# Binder edits against a DUF6228 family protein

The target was a DUF6228 family protein from Pseudonocardiaceae.

Target sequence: MRFAVYLQARDMDARVQGITNYVTGRGLARFIDGLDFRGWRGEQHWVNSNRDLKVSAVYGTRGHIALTWTLRTGIFGTWEARVMTWLEAGAAKDDFAARLHHFLTADEFPVVYGDGGNEFGDWPPLGCFADEQGP

Starting minibinder: KKYKFLVIFSIVVDDDDDATFYDLFPLLDVDEDKGDKYVRYFTYKIGGNEVTVVVIIVFDKNGDVEVYARPIKRDKNVSVVFIVFVSEEEEQ

Structure prediction before any mutation:
């Protein structure tokens, strides 16, 4: 499935088209569904294979999850946009995961590499490939 | 052509020392053949605050989709962030 994502906030509008949910491993709906309402330590993230969309999750106080949504135009993109949203970890998170599943409609592959999934590595900094190619 | 939209409203009520968060996740099914403009209003009451938001979906003459989501009535301490997913592949 292909979809577009719009981010809209005060003084900011961003859009990326042609996003795919995943190529291998765990899809976005399963990532959100797997966020533990009891909490976890550190950051969890999901990113699609082309690095168009990243969702990072940090467990905050009082059962709220801080989701950071990042858009860019692929791994060689020249810009990125980022917003943060807060999500109650219990029923609201479950409802969100169910709505994501319905929207995506694709059969998600089973987690091939265990419950932690085969996530792509860290989302590289914007422009990092120029440094890797240079001295 | 039929489109699916998942609209995420993240509403923050900013107090001096604290923030209250509310999220809604409406799914919208929109048929381009039924019109070139689709408008939905949502009103939320959050404690002593109120916000009304609008989602406007426009299909232009080239078949492109534009989404416009904004608060149109809100108390001064209310901020809204929108995240909108739009299906691009045609089904049926």
């Amino acid at each position: 499935m292909r979809f577009a994502v719009y981010l809209q906030a005060r003084d900011m509008d961003a859009r990326v088209q042609g996003i795919t949910n995943y190529v291998t491993g765990r899809g976005l709906a399963r990532f959100i569904d797997g966020l533990d309402f009891r909490g976890w330590r550190g950051e969890q993230h999901w990113v699609n294979s082309n690095r168009d969309l990243k969702v990072s999750a940090v467990y905050g106080t009082r059962g709220h999850i801080a989701l950071t949504w990042t858009l860019r135009t692929g791994i060689f993109g020249t810009w990125e946009a980022r917003v943060m949203t807060w999500l109650e970890a219990g029923a609201a998170k479950d409802d969100f995961a169910a709505r994501l599943h319905h929207f995506l409609t694709a059969d998600e592959f089973p987690v091939v590499y265990g419950d932690g999934g085969n996530e792509f590595g860290d989302w590289p900094p914007l422009g990092c490939f120029a440094d890797e190619q240079g001295p | 052509k039929k489109y699916k939209f998942l609209v995420i409203f993240s509403i923050v009520v900013d107090d001096d020392d604290d923030a209250t968060f509310y999220d809604l996740f409406p799914l919208l099914d929109v048929d381009e053949d039924k019109g070139d403009k689709y408008v939905r209003y949502f009103t939320y009451k959050i404690g002593g605050n109120e916000v009304t938001v609008v989602v406007i979906i426009v299909f232009d003459k080239n078949g492109d989709v534009e989404v416009y989501a904004r608060p149109i009535k809100r108390d001064k301490n209310v901020s809204v962030v929108f995240i909108v997913f739009v299906s691009e592949e045609e089904e049926q």

All structures and binding effects described here were predicted by computation, not measured.

## 1. V67E and Y68F

Binder Val67 lay against target Tyr6 and hydrogen-bonded to the backbone of target Gln8, which binder Tyr68 only grazed. The predicted effect of V67E with Y68F on binding was negative. Glu67 kept neither contact, while Phe68 still grazed Gln8. A carboxylate probably suited the aromatic ring less well than valine had. The starting design remained the parent sequence.

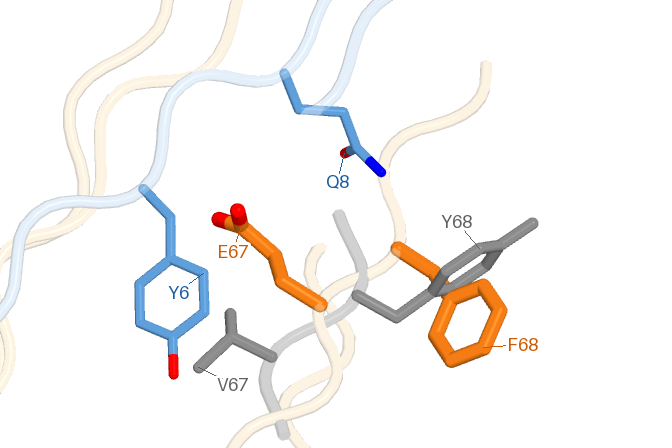
V67E and Y68F near target Tyr6 and Gln8, with old side chains gray, new ones orange and target residues blue. Dashes in these pictures mark polar contacts in a single prediction; the discussion ignores those that don't recur across predictions.

## 2. V86L and E88K

Binder Val86 paired backbones with target Ala4 and touched Tyr6; binder Glu88 engaged target Arg2 through Ala4, Gln17 and Gly18. Our model suggested that V86L with E88K left recognition about the same. Leu86 preserved valine's contacts, but Lys88 disengaged, implying that this strand end contributed little.

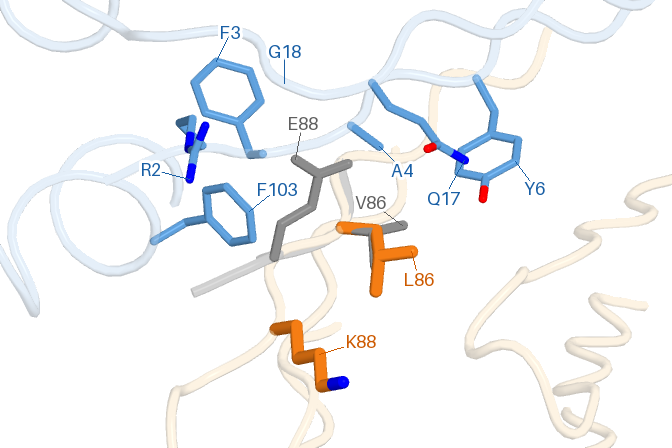
V86L and E88K near target Arg2, Ala4, Tyr6 and Gln17.

## 3. P26L and V86P

Binder Pro26 brushed target Arg99, and binder Val86 paired with target Ala4. In the modelled complex, P26L with V86P reduced affinity sharply. The binder shifted, Leu26 made no stable contact, and Pro86 lost the pairing. Proline has no backbone NH to donate, which likely disrupted the joined strands.

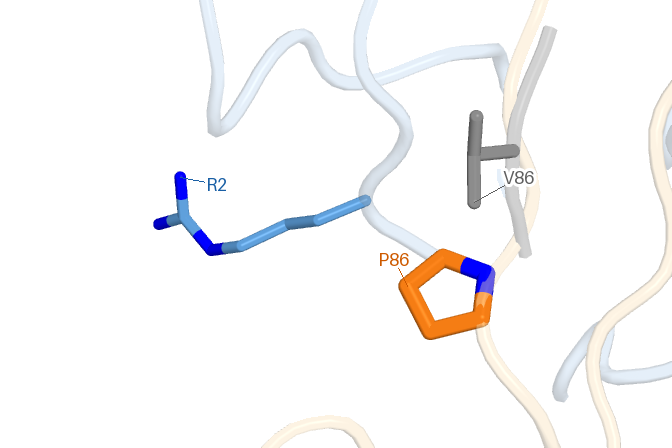
V86P near target Arg2, with the old binder laid onto the new pose.

## 4. D23L and F25Q

Binder Asp23 and Phe25 both touched target Leu87, and Phe25 also reached target Phe96 and Arg99. The predicted effect of D23L with F25Q was roughly neutral. Neither replacement held a contact, but binder Tyr22 and Leu24 met target Trp86 and Phe96, respectively, perhaps compensating.

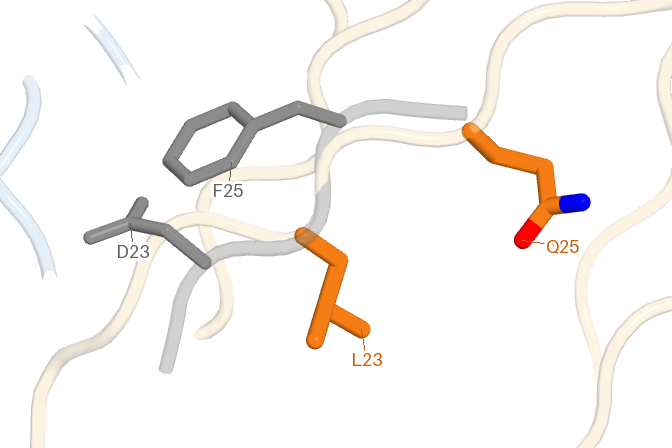
F25Q and D23L, with the old binder laid onto the new pose and no target residue close enough to draw.

## 5. D23I and I83K

Binder Asp23 touched target Leu87, while binder Ile83 nestled among target Leu7, Trp69, Val83 and Thr85. Our model suggested that D23I with I83K severely hindered recognition. No reliable bound arrangement emerged. Burying lysine's charge in that largely nonpolar pocket was the likelier cause.

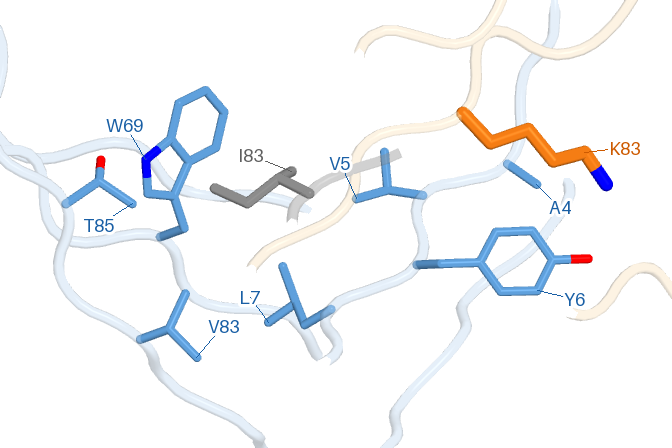
I83K near target Leu7, Trp69, Val83 and Thr85, with the mutant laid onto the earlier pose.

## 6. D23V and F82L

Binder Asp23 adjoined target Leu87; binder Phe82 paired backbones with target Gln8 and rested against it. The mutant carrying D23V and F82L was predicted to be about affinity-neutral. Val23 lost contact, whereas Leu82 retained both interactions, so an aromatic ring seemed unnecessary there.

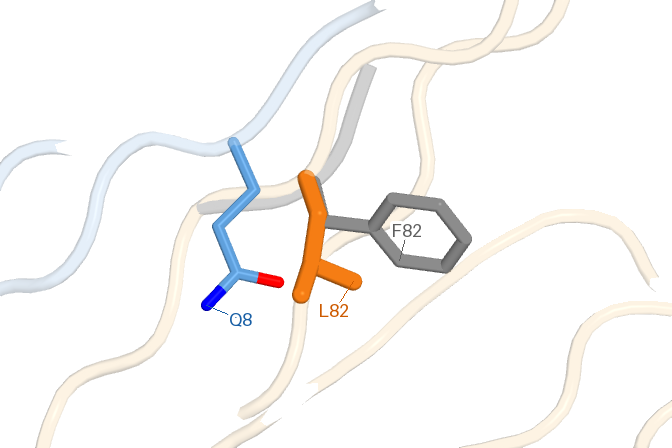
F82L beside target Gln8.

## 7. F25A and E88L

Binder Phe25 touched target Leu87, Phe96 and Arg99, and binder Glu88 paired with target Arg2. The computed effect of F25A with E88L on binding was negligible. Both positions disengaged, again suggesting that their contacts were dispensable.

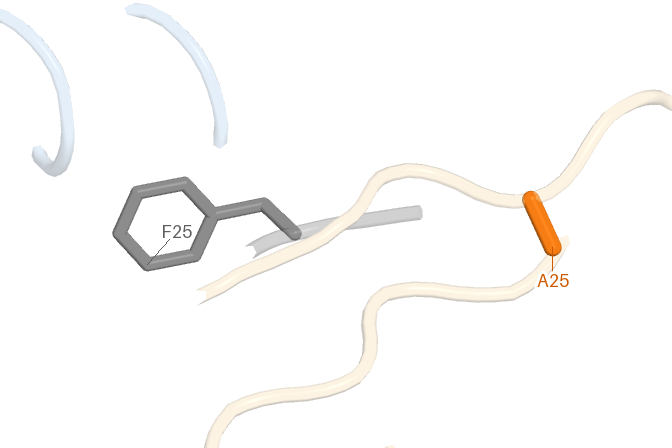
F25A, with the old binder laid onto the new pose and no target residue close enough to draw.

## 8. L6R and F82Q

Binder Leu6 lay against Arg99, Leu100 and Phe103 of a target helix, and binder Phe82 against target Gln8. Our model suggested that L6R with F82Q greatly hindered recognition. Arg6 touched only Phe103, and Gln82 kept only its backbone pairing. A positive charge probably fitted poorly on a greasy surface beside Arg99.

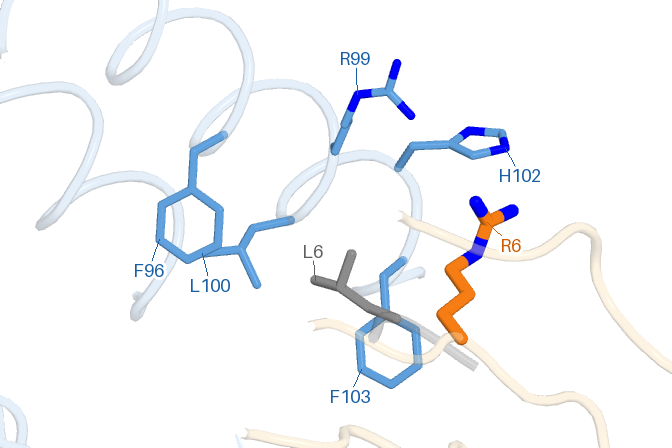
L6R near target Arg99, Leu100 and Phe103.

## 9. F5Y and E89L

Binder Phe5 skimmed target Phe103, and binder Glu89 touched target Met1. F5Y with E89L left the modelled affinity essentially unchanged. Tyr5 stayed marginal and Leu89 lost contact, as might be tolerated at the interface rim.

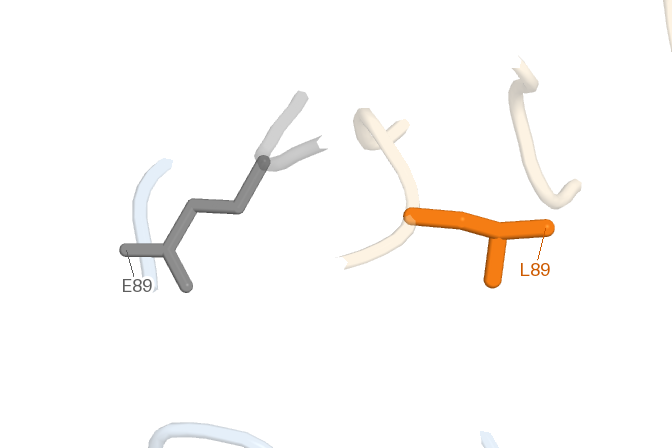
E89L, with the old binder laid onto the new pose and no target residue close enough to draw.

## 10. K4Y and A69D

Binder Lys4 rested on target Phe103 and hydrogen-bonded to its backbone; binder Ala69 made a backbone hydrogen bond with target Gln8. The predicted effect of K4Y with A69D was strongly negative. Both bonds disappeared. Lysine may have suited the exposed carbonyls at the helix end, and aspartate is a poor strand former, so either edit could have been responsible.

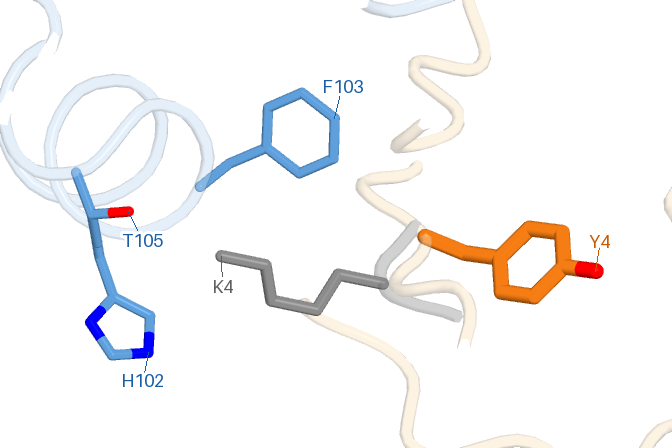
K4Y near target His102, Phe103 and Thr105.

## 11. F21Y and V86L

Binder Phe21 lay against target His64 and Trp86, while binder Val86 engaged target Ala4 and Tyr6. Our model suggested that F21Y with V86L hardly affected recognition. Both conservative replacements kept these contacts, which probably explained the tolerance.

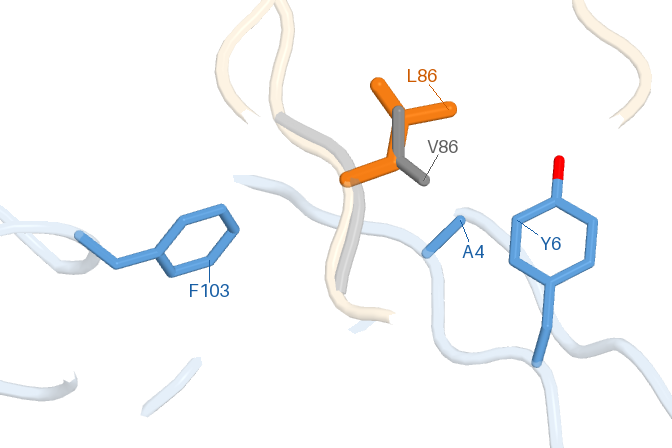
V86L near target Ala4, Tyr6 and Phe103.

## 12. F21Y and E66N

Binder Phe21 touched target His64 and Trp86, and binder Glu66 grazed target Tyr6. The mutant combining F21Y and E66N had higher predicted affinity and became the parent sequence. Tyr21 kept the ring contacts, while Asn66 brushed target Tyr6 and Arg15. The previous mutant's neutrality hinted that E66N mattered, but neither edit was tested alone, and such light contacts did not explain the gain.

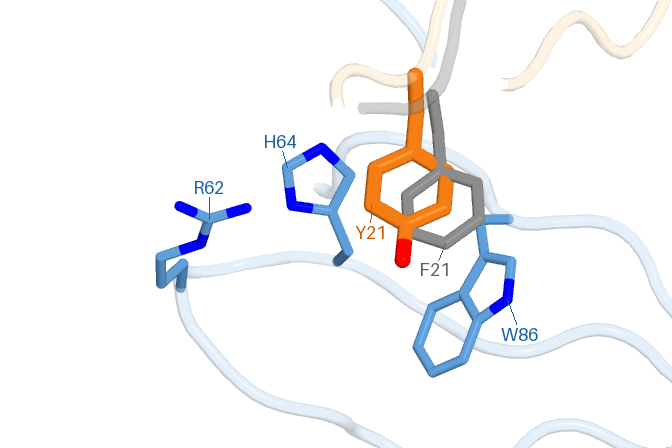
F21Y near target Arg62, His64 and Trp86.

## 13. F42Y and A69V

Binder Phe42 had no lasting target contact, and binder Ala69 made a backbone hydrogen bond with target Gln8. The predicted effect of F42Y with A69V was strongly negative. Tyr42 stayed clear of the target and Val69 kept the bond, leaving no obvious cause at the interface. Both replacements of Ala69 had accompanied large losses, so that site may have needed a small residue.

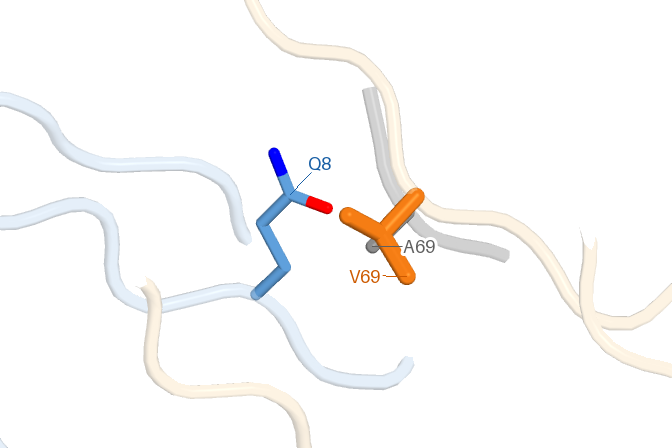
A69V beside target Gln8.

## 14. I8L and V80R

Binder Ile8 touched target Phe96, and binder Val80 skimmed target Gln8 and Ala9. Our model suggested that I8L with V80R greatly hindered recognition. Leu8 added contact with target Trp69, but Arg80 approached target Arg10. Charge repulsion, or the loss of strand-favoring branched side chains, may have outweighed the added packing.

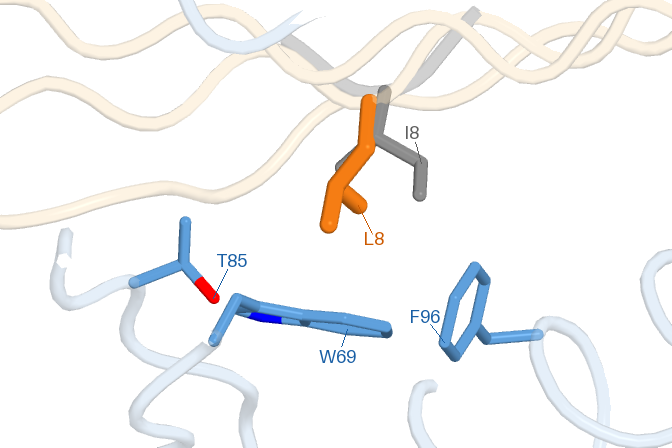
I8L near target Trp69, Thr85 and Phe96.

## 15. V81H and I83W

Binder Val81 touched target Ala9, Val83 and Thr85; binder Ile83 touched target Leu7 and Trp69. V81H with I83W substantially reduced the modelled affinity. His81 retained only Ala9, while tryptophan spread onto target Val83 and Thr85. The larger rings probably crowded this closely packed region.

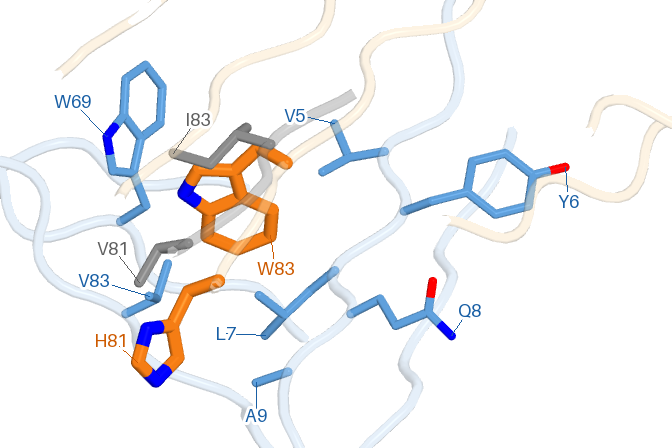
I83W and V81H near target Leu7, Ala9, Trp69 and Val83.

## 16. L6E and V84E

Binder Leu6 covered target Arg99, Leu100 and Phe103, while binder Val84 paired with and leaned on target Tyr6. The predicted effect of L6E with V84E was severely negative. The model could not place the binder with confidence. Stripping water from carboxylates at nonpolar surfaces was likely too costly, even with Arg99 nearby.

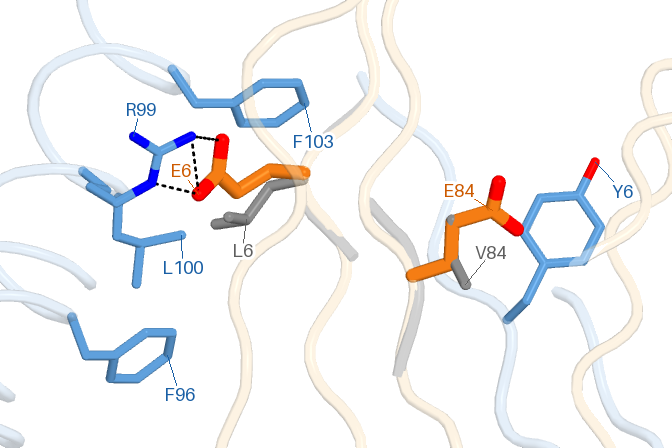
L6E and V84E near target Tyr6, Arg99, Leu100 and Phe103.

## 17. I8H and F82W

Binder Ile8 met target Phe96, and binder Phe82 engaged target Gln8. Our model suggested that I8H with F82W strongly hindered recognition. His8 still touched Phe96 and hydrogen-bonded to target Thr85, and Trp82 kept phenylalanine's contacts. Neighboring contacts loosened, however, perhaps because isoleucine's shape had fitted better.

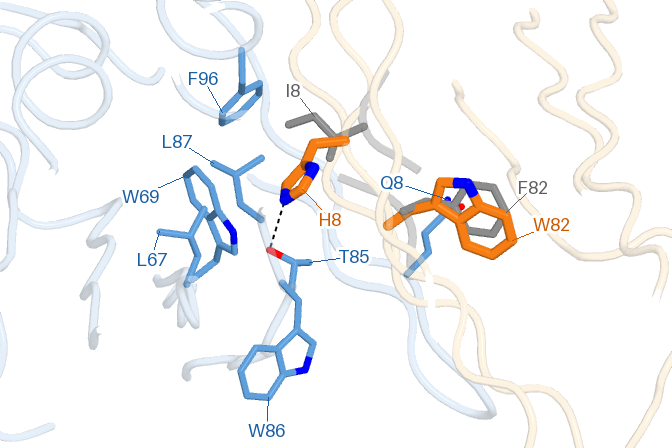
I8H and F82W near target Gln8, Thr85 and Phe96.

## 18. D23F and I83V

Binder Asp23 touched only target Leu87, and binder Ile83 met target Leu7 and Trp69. The mutant with D23F and I83V was predicted to enhance affinity and became the parent sequence. Phe23 spread across target Leu67, Thr85, Trp86, Leu87 and Phe96, while valine preserved isoleucine's contacts. The ring plausibly filled a hydrophobic patch that the aliphatic replacements had not been seen to engage, although its contribution was not isolated.

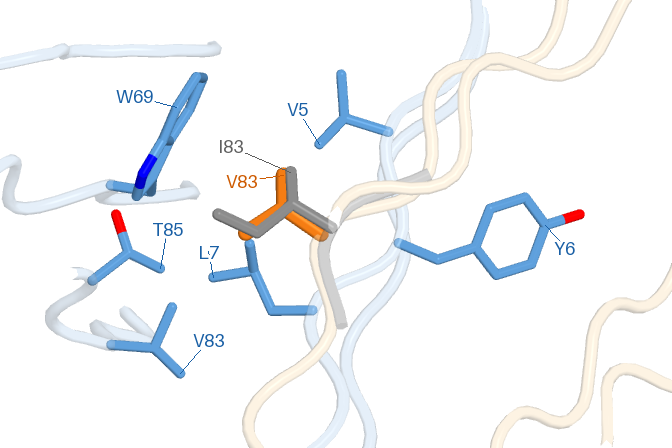
I83V near target Val5, Leu7 and Trp69.

## 19. L6I and V81P

Binder Leu6 touched target Arg99, Leu100 and Phe103, and binder Val81 touched target Val83. The predicted effect of L6I with V81P was about neutral, so the parent sequence stood. Ile6 lost Leu100 but remained nonpolar, and Pro81 added target Thr85. Proline was probably tolerated because this position, unlike binder position 86, had no backbone pairing with the target to lose.

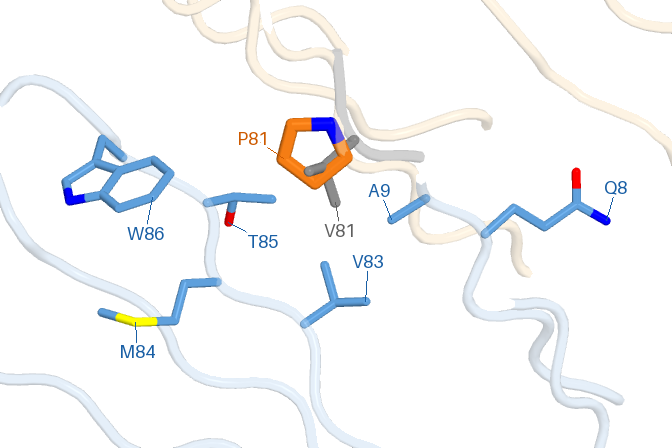
V81P near target Ala9, Val83 and Thr85.

## What the predictions favored

The best design was mutant 18, carrying F21Y, D23F, E66N and I83V. Its interface was modelled with confidence, and its predicted binding far exceeded that of the starting design.

Final sequence: KKYKFLVIFSIVVDDDDDATYYFLFPLLDVDEDKGDKYVRYFTYKIGGNEVTVVVIIVFDKNGDVNVYARPIKRDKNVSVVFVVFVSEEEEQ

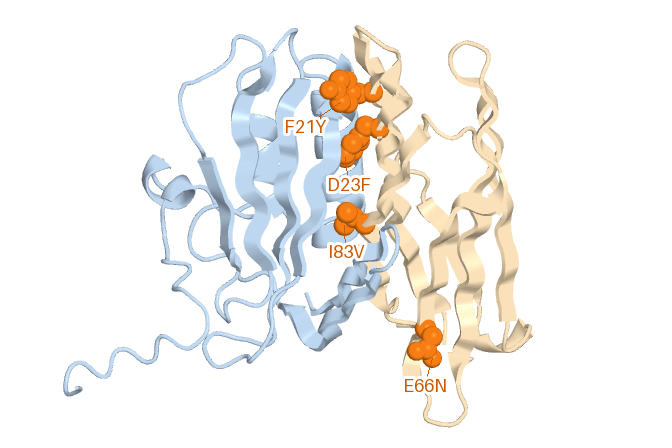
The final complex, with the target pale blue, the binder pale orange and the changed side chains as orange spheres.

The predictions favored a binder strand whose positions 82, 84 and 86 paired backbones with target Gln8, Tyr6 and Ala4. Between them, a modest branched residue at 83 and phenylalanine at 85 packed around target Trp69. Binder Leu6 or Ile6, together with Ile8, covered the target helix bearing Phe96 and Phe103, and Lys4 bonded to its end.

Aromatic rings at binder positions 21 and 23 suited the patch around target Trp86 and Leu87, and in the final model binder Asn66 hydrogen-bonded to target Arg15. Binder positions 25, 88 and 89 appeared permissive.

Because edits came in pairs, the cautions remained inferences. The predictions disfavored charge at binder positions 6, 67, 83 and 84, bulky rings at 81 and 83, replacement of Ile8 or Ala69, and proline where the backbone paired with the target.